The target is a histidine kinase, or possibly a single domain of one. The site is mostly loop, with a short stretch of helix and a little strand, and the binder is a helical miniprotein of 94 residues.

Target sequence: MTFEELKPKVLDILHHDDKIRDEKLLQICRLLEENVDYYDWVGFYFRNGDKEELVLGPYIGEPTDHTVIPFGKGICGQVAVSNKNFVVPDVKAQDNYIACSLTVKSEIVVPMFVDGKNIGQIDIDSNVLDPFTDLDERFLEFVNEEVAKIF

Starting binder: NPLKQSPLDKALEAKVKAGEATPEERAEYERRDAHRQRLRRLFRKFLRKARLMLEIILEAARSGDDPELYERLRQRLIQYVERFPPRFLARVAQ

Predicted complex (target, then binder):
């Protein structure tokens, strides 16, 4: 299923009035993980109020110990301060202390903005080396823009 | 075998390709095909991760430096393989 075919399905999930926000986010994670062959872990992280840290939100994939991530720490913590997409084609080329899963090869993190403020991010881990392209970035930006509307 | 087309899947596919499917038959075929493709992806992802875990275990065995690490990794692979059948069957039901 292409990213263009996934876009209306993302919208359908977000437009259902009978689900709370976290349930919608979980369903988006499931949709992405189930339909993109190289999306092996899909989750959201959100800023913890006025604290300089990210808190794990809804996700699909193996459990993680990274439930709270300080700003500046790791790939996700760096995106919280840079406000820019971070595409990591090979996690072994990054700081070794970030490697929390035995099989993860690559990662993409895309920030989410509400009224110009970085409130969180979508985080994708892949067991495939260098799988992410400009199409992934544009699609995940679309996802975050639409998710931002329900905040 | 939920990874393969059933006789119903094949019959619906033949109607769709011939332009003879009703809107309802086309929708049913598309739903069934999408579901089968999701299950195939789930299975491929399982096999890919299991292979990667095995590669890590074989490297630990070759080095011989940490037999406790080797045993922990071996147990993690066993648990991963054992968890897959009920996870897969739950997705078949969806």

The site includes an acid-rich patch running from target E33 to D40, along with M1, E62, L102, T103, K105, N127 and V128. The starting binder meets it mainly through helix 2, with R91 reaching over from helix 3. All structures and binding effects described here are computed, and none has been measured. Each variant adds binder substitutions to the incumbent, the best design so far, and is compared with it.

## Variant 1: R38N/K45Y

This pair brings a large predicted loss. In the starting binder, R38 only grazes target E34 and N35, whereas K45 hydrogen-bonds to the backbone of target E33, V36 and Y39, forms a salt bridge with E33 and rests against D37. Tyrosine cannot reproduce that compact, charged donor, which makes K45Y the likelier cause. The variant has no reliable pose from which to read new contacts.

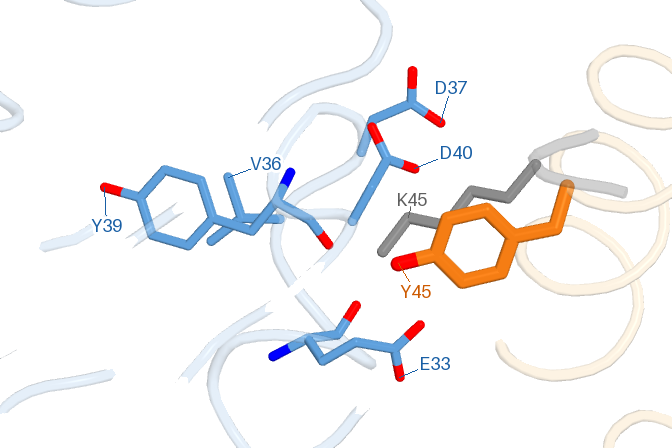
K45Y near target E33, V36, D37 and Y39, laid onto the incumbent's pose, with the old side chain gray, the new one orange and target residues blue. Only one of the repeated predictions is pictured each time, with dashes for its possible hydrogen bonds; the discussion ignores those that don't recur across predictions.

## Variant 2: K45T/M53L

The variant underperforms badly in silico. Binder M53 has only a glancing contact with target T103, so leucine there seems the smaller disturbance. Threonine at 45 is uncharged and probably too short to reach the backbone oxygens that lysine engages. The model cannot place this binder with confidence.

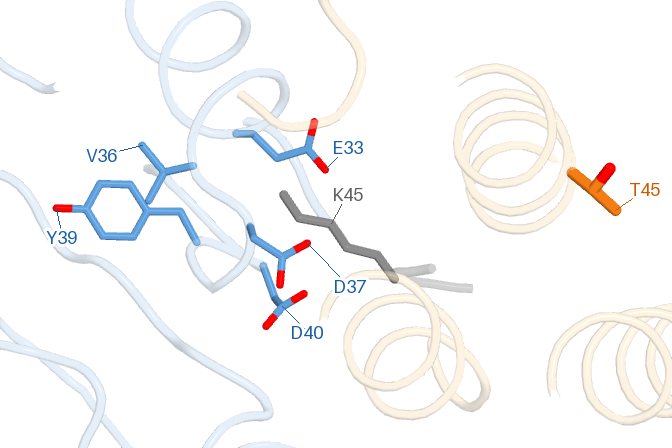
K45T superimposed on the incumbent's pose, beside target E33, V36, D37, Y39 and D40.

## Variant 3: R38K/L52K

These substitutions are predicted to be strongly deleterious, and no dependable pose emerges. R38K keeps the charge at a peripheral position. Binder L52, however, lies against target T103, K105 and N127, so lysine there would trade hydrophobic packing for a positive charge beside the target's own K105. That is the more plausible problem.

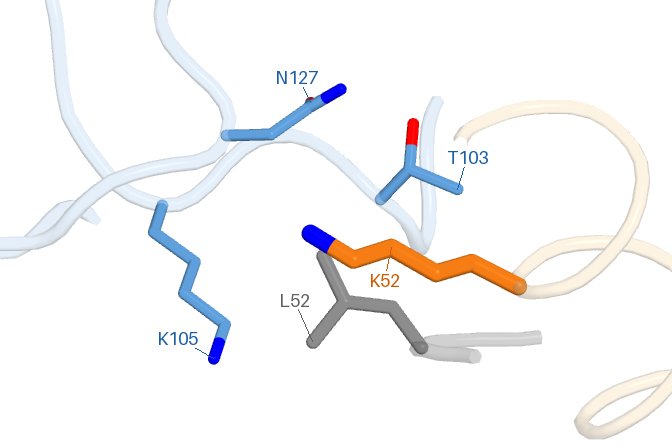
L52K with target T103, K105 and N127.

## Variant 4: R41Y/R48K

The modelled interface deteriorates sharply, leaving no trustworthy pose. Binder R41 donates hydrogen bonds to target N35 and the E34 backbone. Binder R48 pairs with target D37 and D40, bonds to the D37 backbone and leans on V128. A rigid aromatic ring may fit poorly at 41, and lysine lacks arginine's broad hydrogen-bonding head at 48. Either could be responsible.

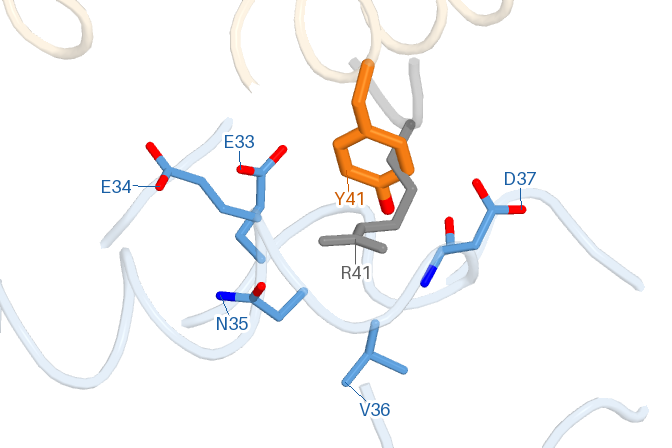
R41Y against the target stretch from E33 to D37.

## Variant 5: A34S/R91K

This variant outperforms the starting design in silico. Binder A34 has no persistent contact, while serine just brushes target M1. Lysine at 91 keeps arginine's salt bridge to target E34, gives up its packing there and remains near the like-charged target R30. These small differences do not clearly explain the result. Both substitutions are carried forward in the new incumbent.

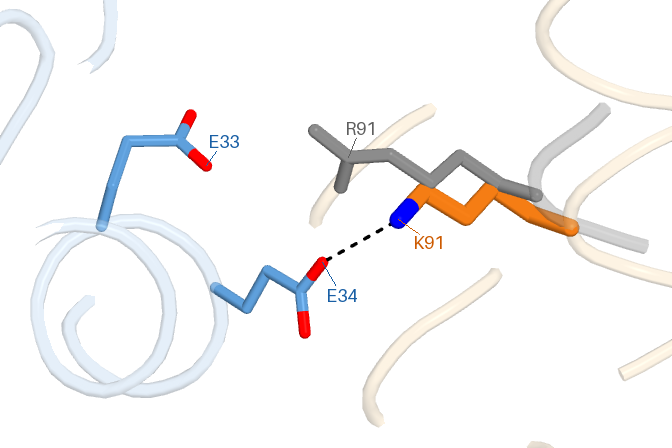
R91K beside target E33 and E34.

## Variant 6: R41T/M53A

A large predicted loss follows. Binder R41 bonds to the backbone of target E34 and lies across N35 and D37, but threonine only rests against E34. Position 53 skims target T103 as either methionine or alanine. New packing appears, with binder R38 on target N35, L42 on E34 and L73 on L102, yet evidently does not compensate. Reduced coverage at 41 may contribute, though M53A cannot be excluded.

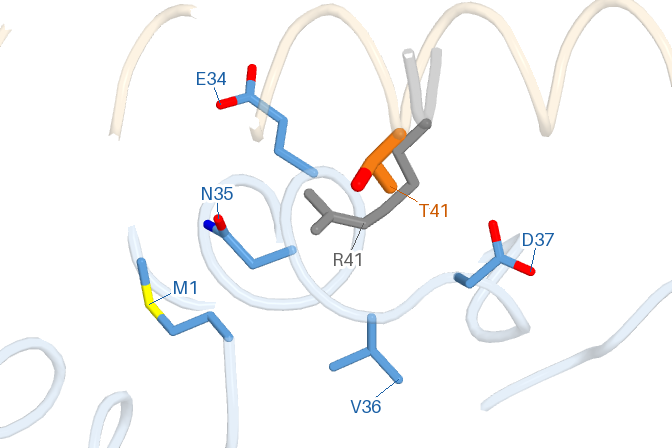
R41T with target M1, E34, N35, V36 and D37.

## Variant 7: R38Q/R87Y

The pair is predicted to be harmful. Glutamine at binder position 38 turns a faint contact into a hydrogen bond with target E34, and position 87 in helix 3 has no lasting contact either way. The contacts do not explain the decline. Removing two positive charges from a binder facing an acidic site is one possibility.

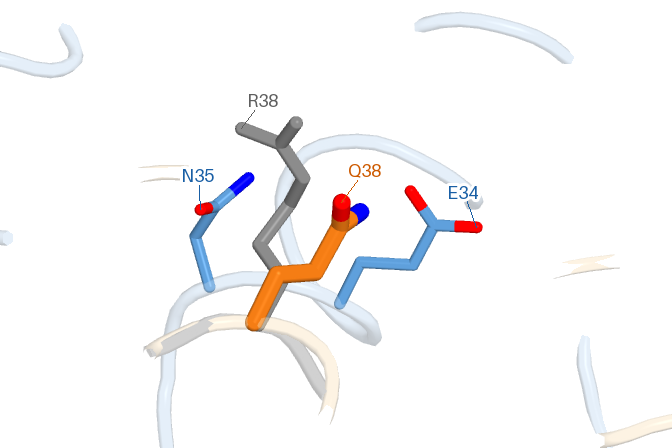
R38Q next to target E34 and N35.

## Variant 8: R38M/L69M

This combination is predicted to be neutral. Methionine at 38 settles against target E34, which arginine only grazed, and binder K49 gains packing on target E62. Position 69 in helix 3 makes no regular contact before or after. A charge at 38 thus appears dispensable, at least in this pairing. The incumbent stays.

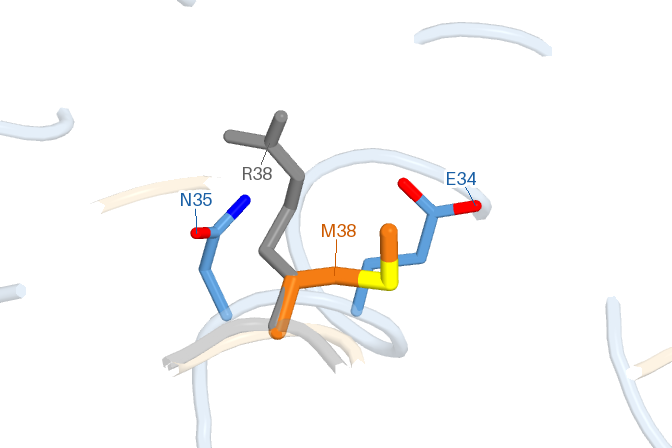
R38M alongside target E34 and N35.

## Variant 9: K45E/L69Y

In silico, the variant falls far short of the incumbent and finds no convincing pose. Binder L69 has no stable target contact to lose. Glutamate at 45 would put a negative charge among backbone oxygens and beside target E33 and D37, so repulsion in place of lysine's bonds is the natural inference.

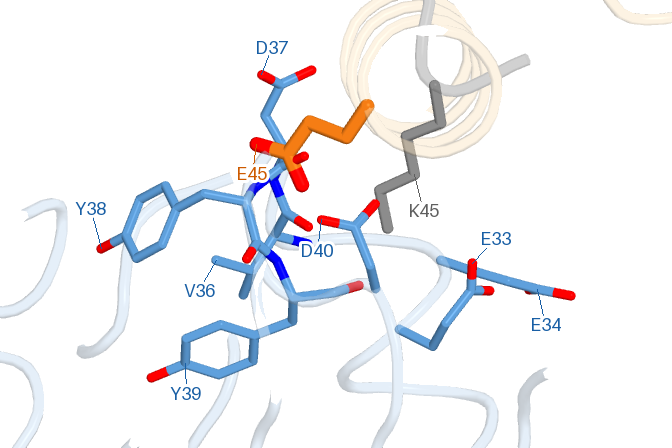
K45E laid onto the incumbent's pose, facing target E33, E34 and V36 to D40.

## Variant 10: Q37H/R41V

The modelled interface improves. Binder Q37 has no consistent contact, but histidine packs against target M1 and N35 and hydrogen-bonds to their backbones. Valine at 41 gives up arginine's hydrogen bond while making close contact with target E34, N35 and D37. Binder R48 loses its salt bridge to target D37, and binder K91 loses both its bridge to target E34 and its proximity to R30.

Backbone bonding and snug packing seem to outweigh the lost ion pairs, although neither substitution can be credited alone. Both enter the incumbent.

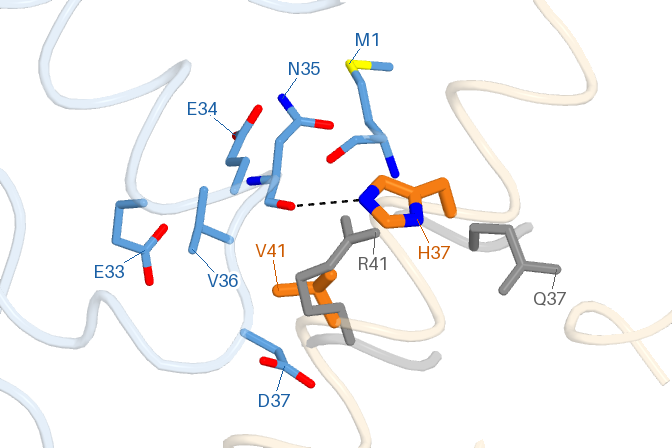
Q37H and R41V with target M1 and E33 to D37.

## Variant 11: K49A/R76G

The predicted loss is large. Alanine at binder position 49 removes the salt bridge to target E62 and offers no contact in return. In helix 3, R76 skims target L102, while glycine skims E62 instead. A new bridge from binder R83 to target E33 does not rescue the design. Losing the E62 pairing is the most evident cost.

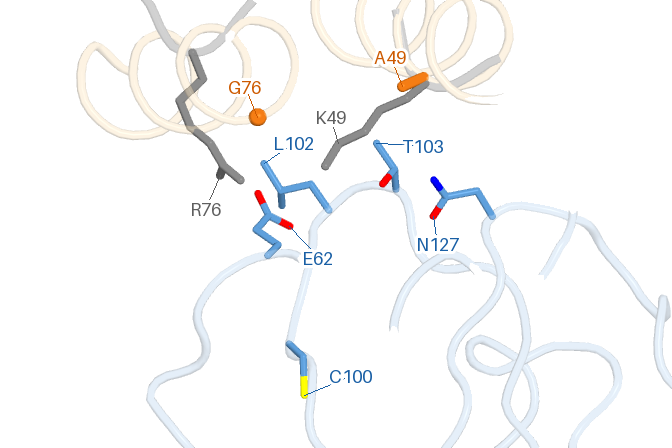
K49A and R76G near target E62, C100, L102, T103 and N127.

## Variant 12: K45R/R48E

This variant is predicted to be highly deleterious and cannot be positioned reliably. Arginine keeps the charge at 45, but its wider head may not fit lysine's backbone niche. Binder R48 bonds to the backbone of target D37 and lies against N127 and V128; glutamate cannot donate that bond and would sit near target acids. With both changed, whether arginine alone could serve at 45 remains open.

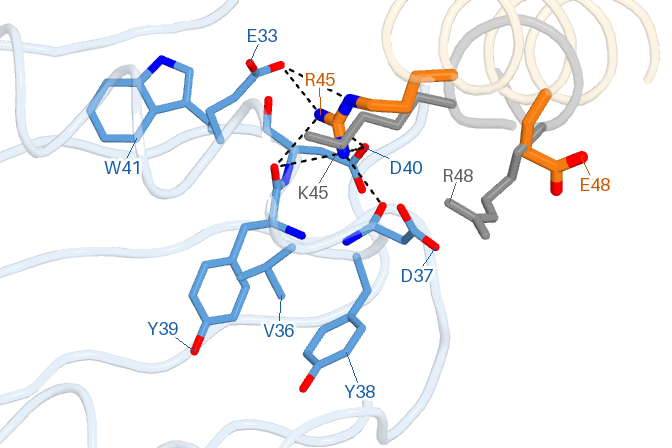
K45R and R48E with target E33 and V36 to W41.

## Variant 13: K45D/R76Y

The modelled interface deteriorates severely, with no credible pose. Binder R76 has only its light contact with target L102 at stake. Aspartate at 45 is short as well as negative, so it would presumably forfeit the backbone bonds and repel target E33.

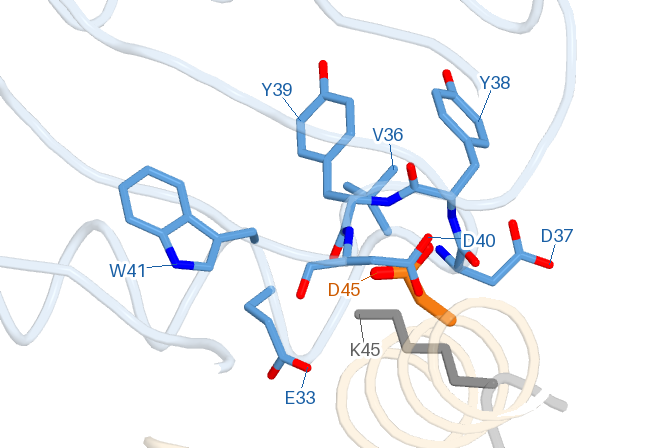
K45D overlaid on the incumbent's pose, near target E33 and V36 to W41.

## Variant 14: H37N/V41T

The variant underperforms in silico. Asparagine at binder position 37 retains none of histidine's bonding or packing with target M1 and N35. Threonine at 41, though similar to valine in shape, only brushes target E33, E34, V36 and D37. Both positions loosen, which suggests that the ring at 37, the nonpolar surface at 41 or both help seat this end of the helix.

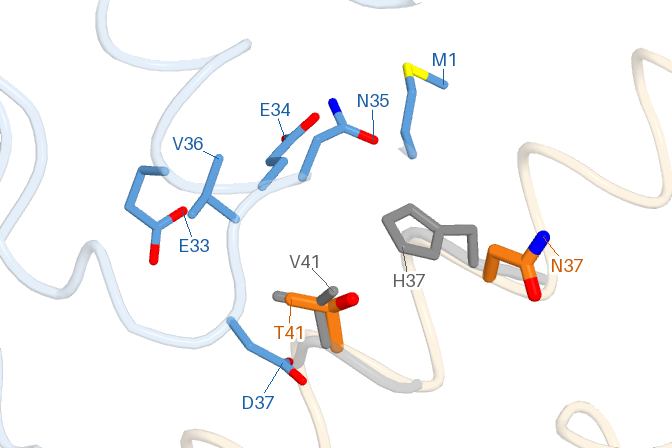
H37N and V41T beside target M1 and E33 to D37.

## Variant 15: R38Y/K45E

These substitutions are predicted to be very harmful, and the pose is uncertain. Binder R38 now rests on target E34, a contact that tyrosine might disturb. The stronger suspect is K45E, which again points an acid at the target's oxygen-rich pocket and fares as poorly as it did with a different partner.

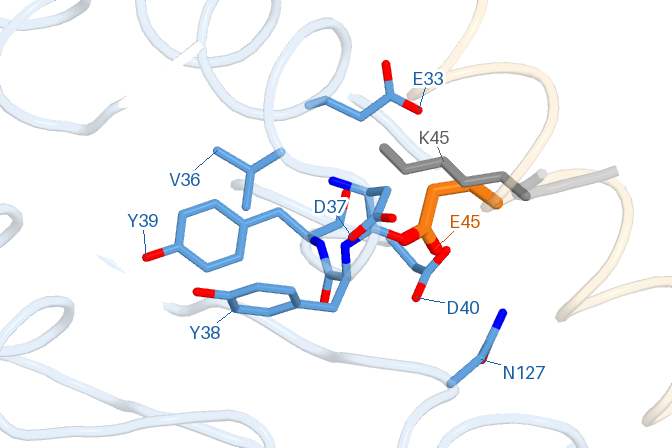
K45E placed on the incumbent's pose, with target E33, V36 to D40 and N127.

## Variant 16: K45D/L52F

The result is a steep predicted loss without a well-defined pose. Phenylalanine may crowd target T103 and N127, where binder L52 sits. But reversing the charge at 45 could account for the outcome by itself, so this says little about aromatics at 52.

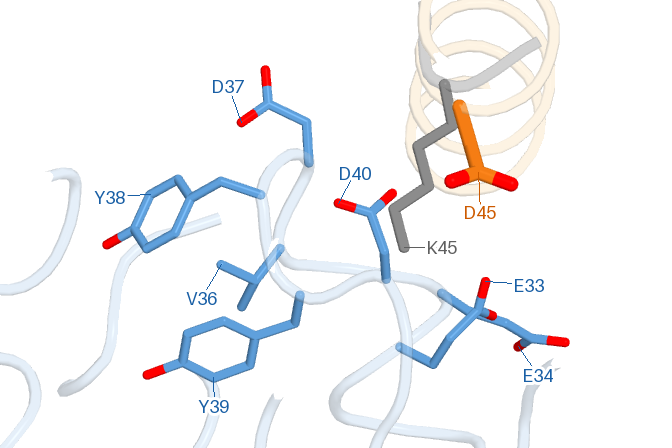
K45D set onto the incumbent's pose, opposite target E33, E34 and V36 to D40.

## Variant 17: Y70R/R76G

This pair is predicted to be beneficial. Neither new helix 3 residue makes a sustained target contact: binder Y70 had none, and R76 only skimmed target L102. Binder K91 regains its salt bridge to target E34, perhaps through a small shift of the helix, but the contacts give no direct explanation. Since R76G is tolerated here, K49A looks the likelier cause in variant 11. Y70R and R76G both join the incumbent.

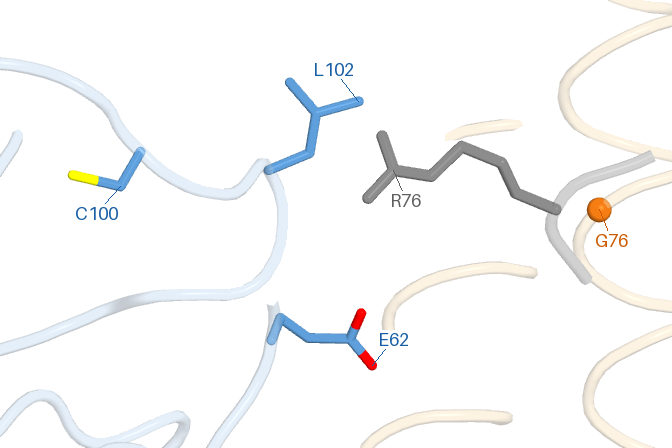
R76G near target E62, C100 and L102.

## Variant 18: K45I/K49Q

The variant heavily underperforms the incumbent in silico and has no secure pose. Isoleucine at 45 cannot donate side-chain hydrogen bonds to the target backbone or pair with E33. Binder K49 bridges to target E62 and lies on T103, and neutral glutamine cannot keep that ion pair. Both changes probably cost something.

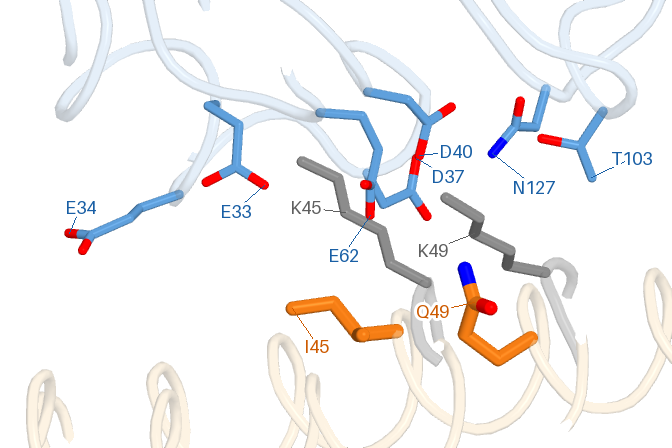
K45I and K49Q laid onto the incumbent's pose, with target E33, E34, D37, D40, E62, T103 and N127.

## The resulting design

The best design overall is variant 17, which carries A34S/Q37H/R41V/Y70R/R76G/R91K. It shows a large predicted gain over the start, and its interface is modelled with confidence.

Final binder: NPLKQSPLDKALEAKVKAGEATPEERAEYERRDSHRHRLRVLFRKFLRKARLMLEIILEAARSGDDPELRERLRQGLIQYVERFPPRFLAKVAQ

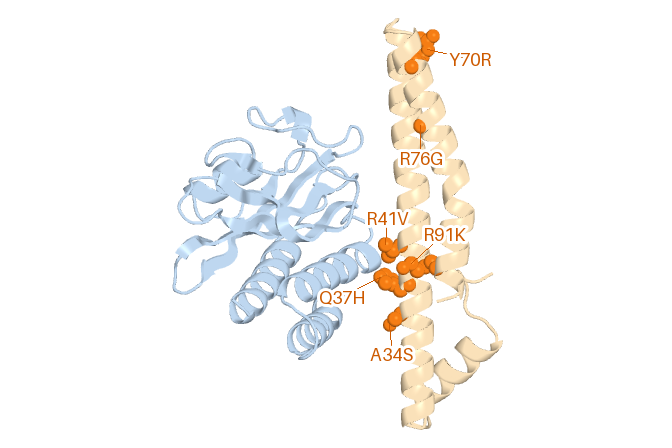
The whole final complex, with the target pale blue, the binder pale orange and side chains that differ from the start as orange spheres.

## What this target wants

The predictions favor a binder whose helix 2 presents positive hydrogen-bond donors in the middle and close packing at either end. Binder K45 appears central, engaging the backbone of target E33, V36 and Y39 and the charge of E33. Every variant replacing it suffers a large predicted loss, although each carries a second substitution. Around it, the favored design keeps R44 paired with target D37, R48 on the D37 backbone, N127 and V128, and K49 paired with E62. From helix 3, K91 adds a bridge to target E34.

At one end, the models favor histidine at binder position 37, against target M1 and N35, together with valine at 41, over E34, N35 and D37. Position 38 seems able to take arginine or methionine. At the other end, the favored design retains aliphatic side chains, with L52 on target T103, K105 and N127, and I56, never varied, on L102.

The predictions argue against replacing K45, especially with an acid, and against changing R48 or removing the charge at 49. Lysine at 52 and threonine or tyrosine at 41 also appear only in variants that underperform in silico. Because all substitutions came in pairs, these preferences for individual positions remain inferences.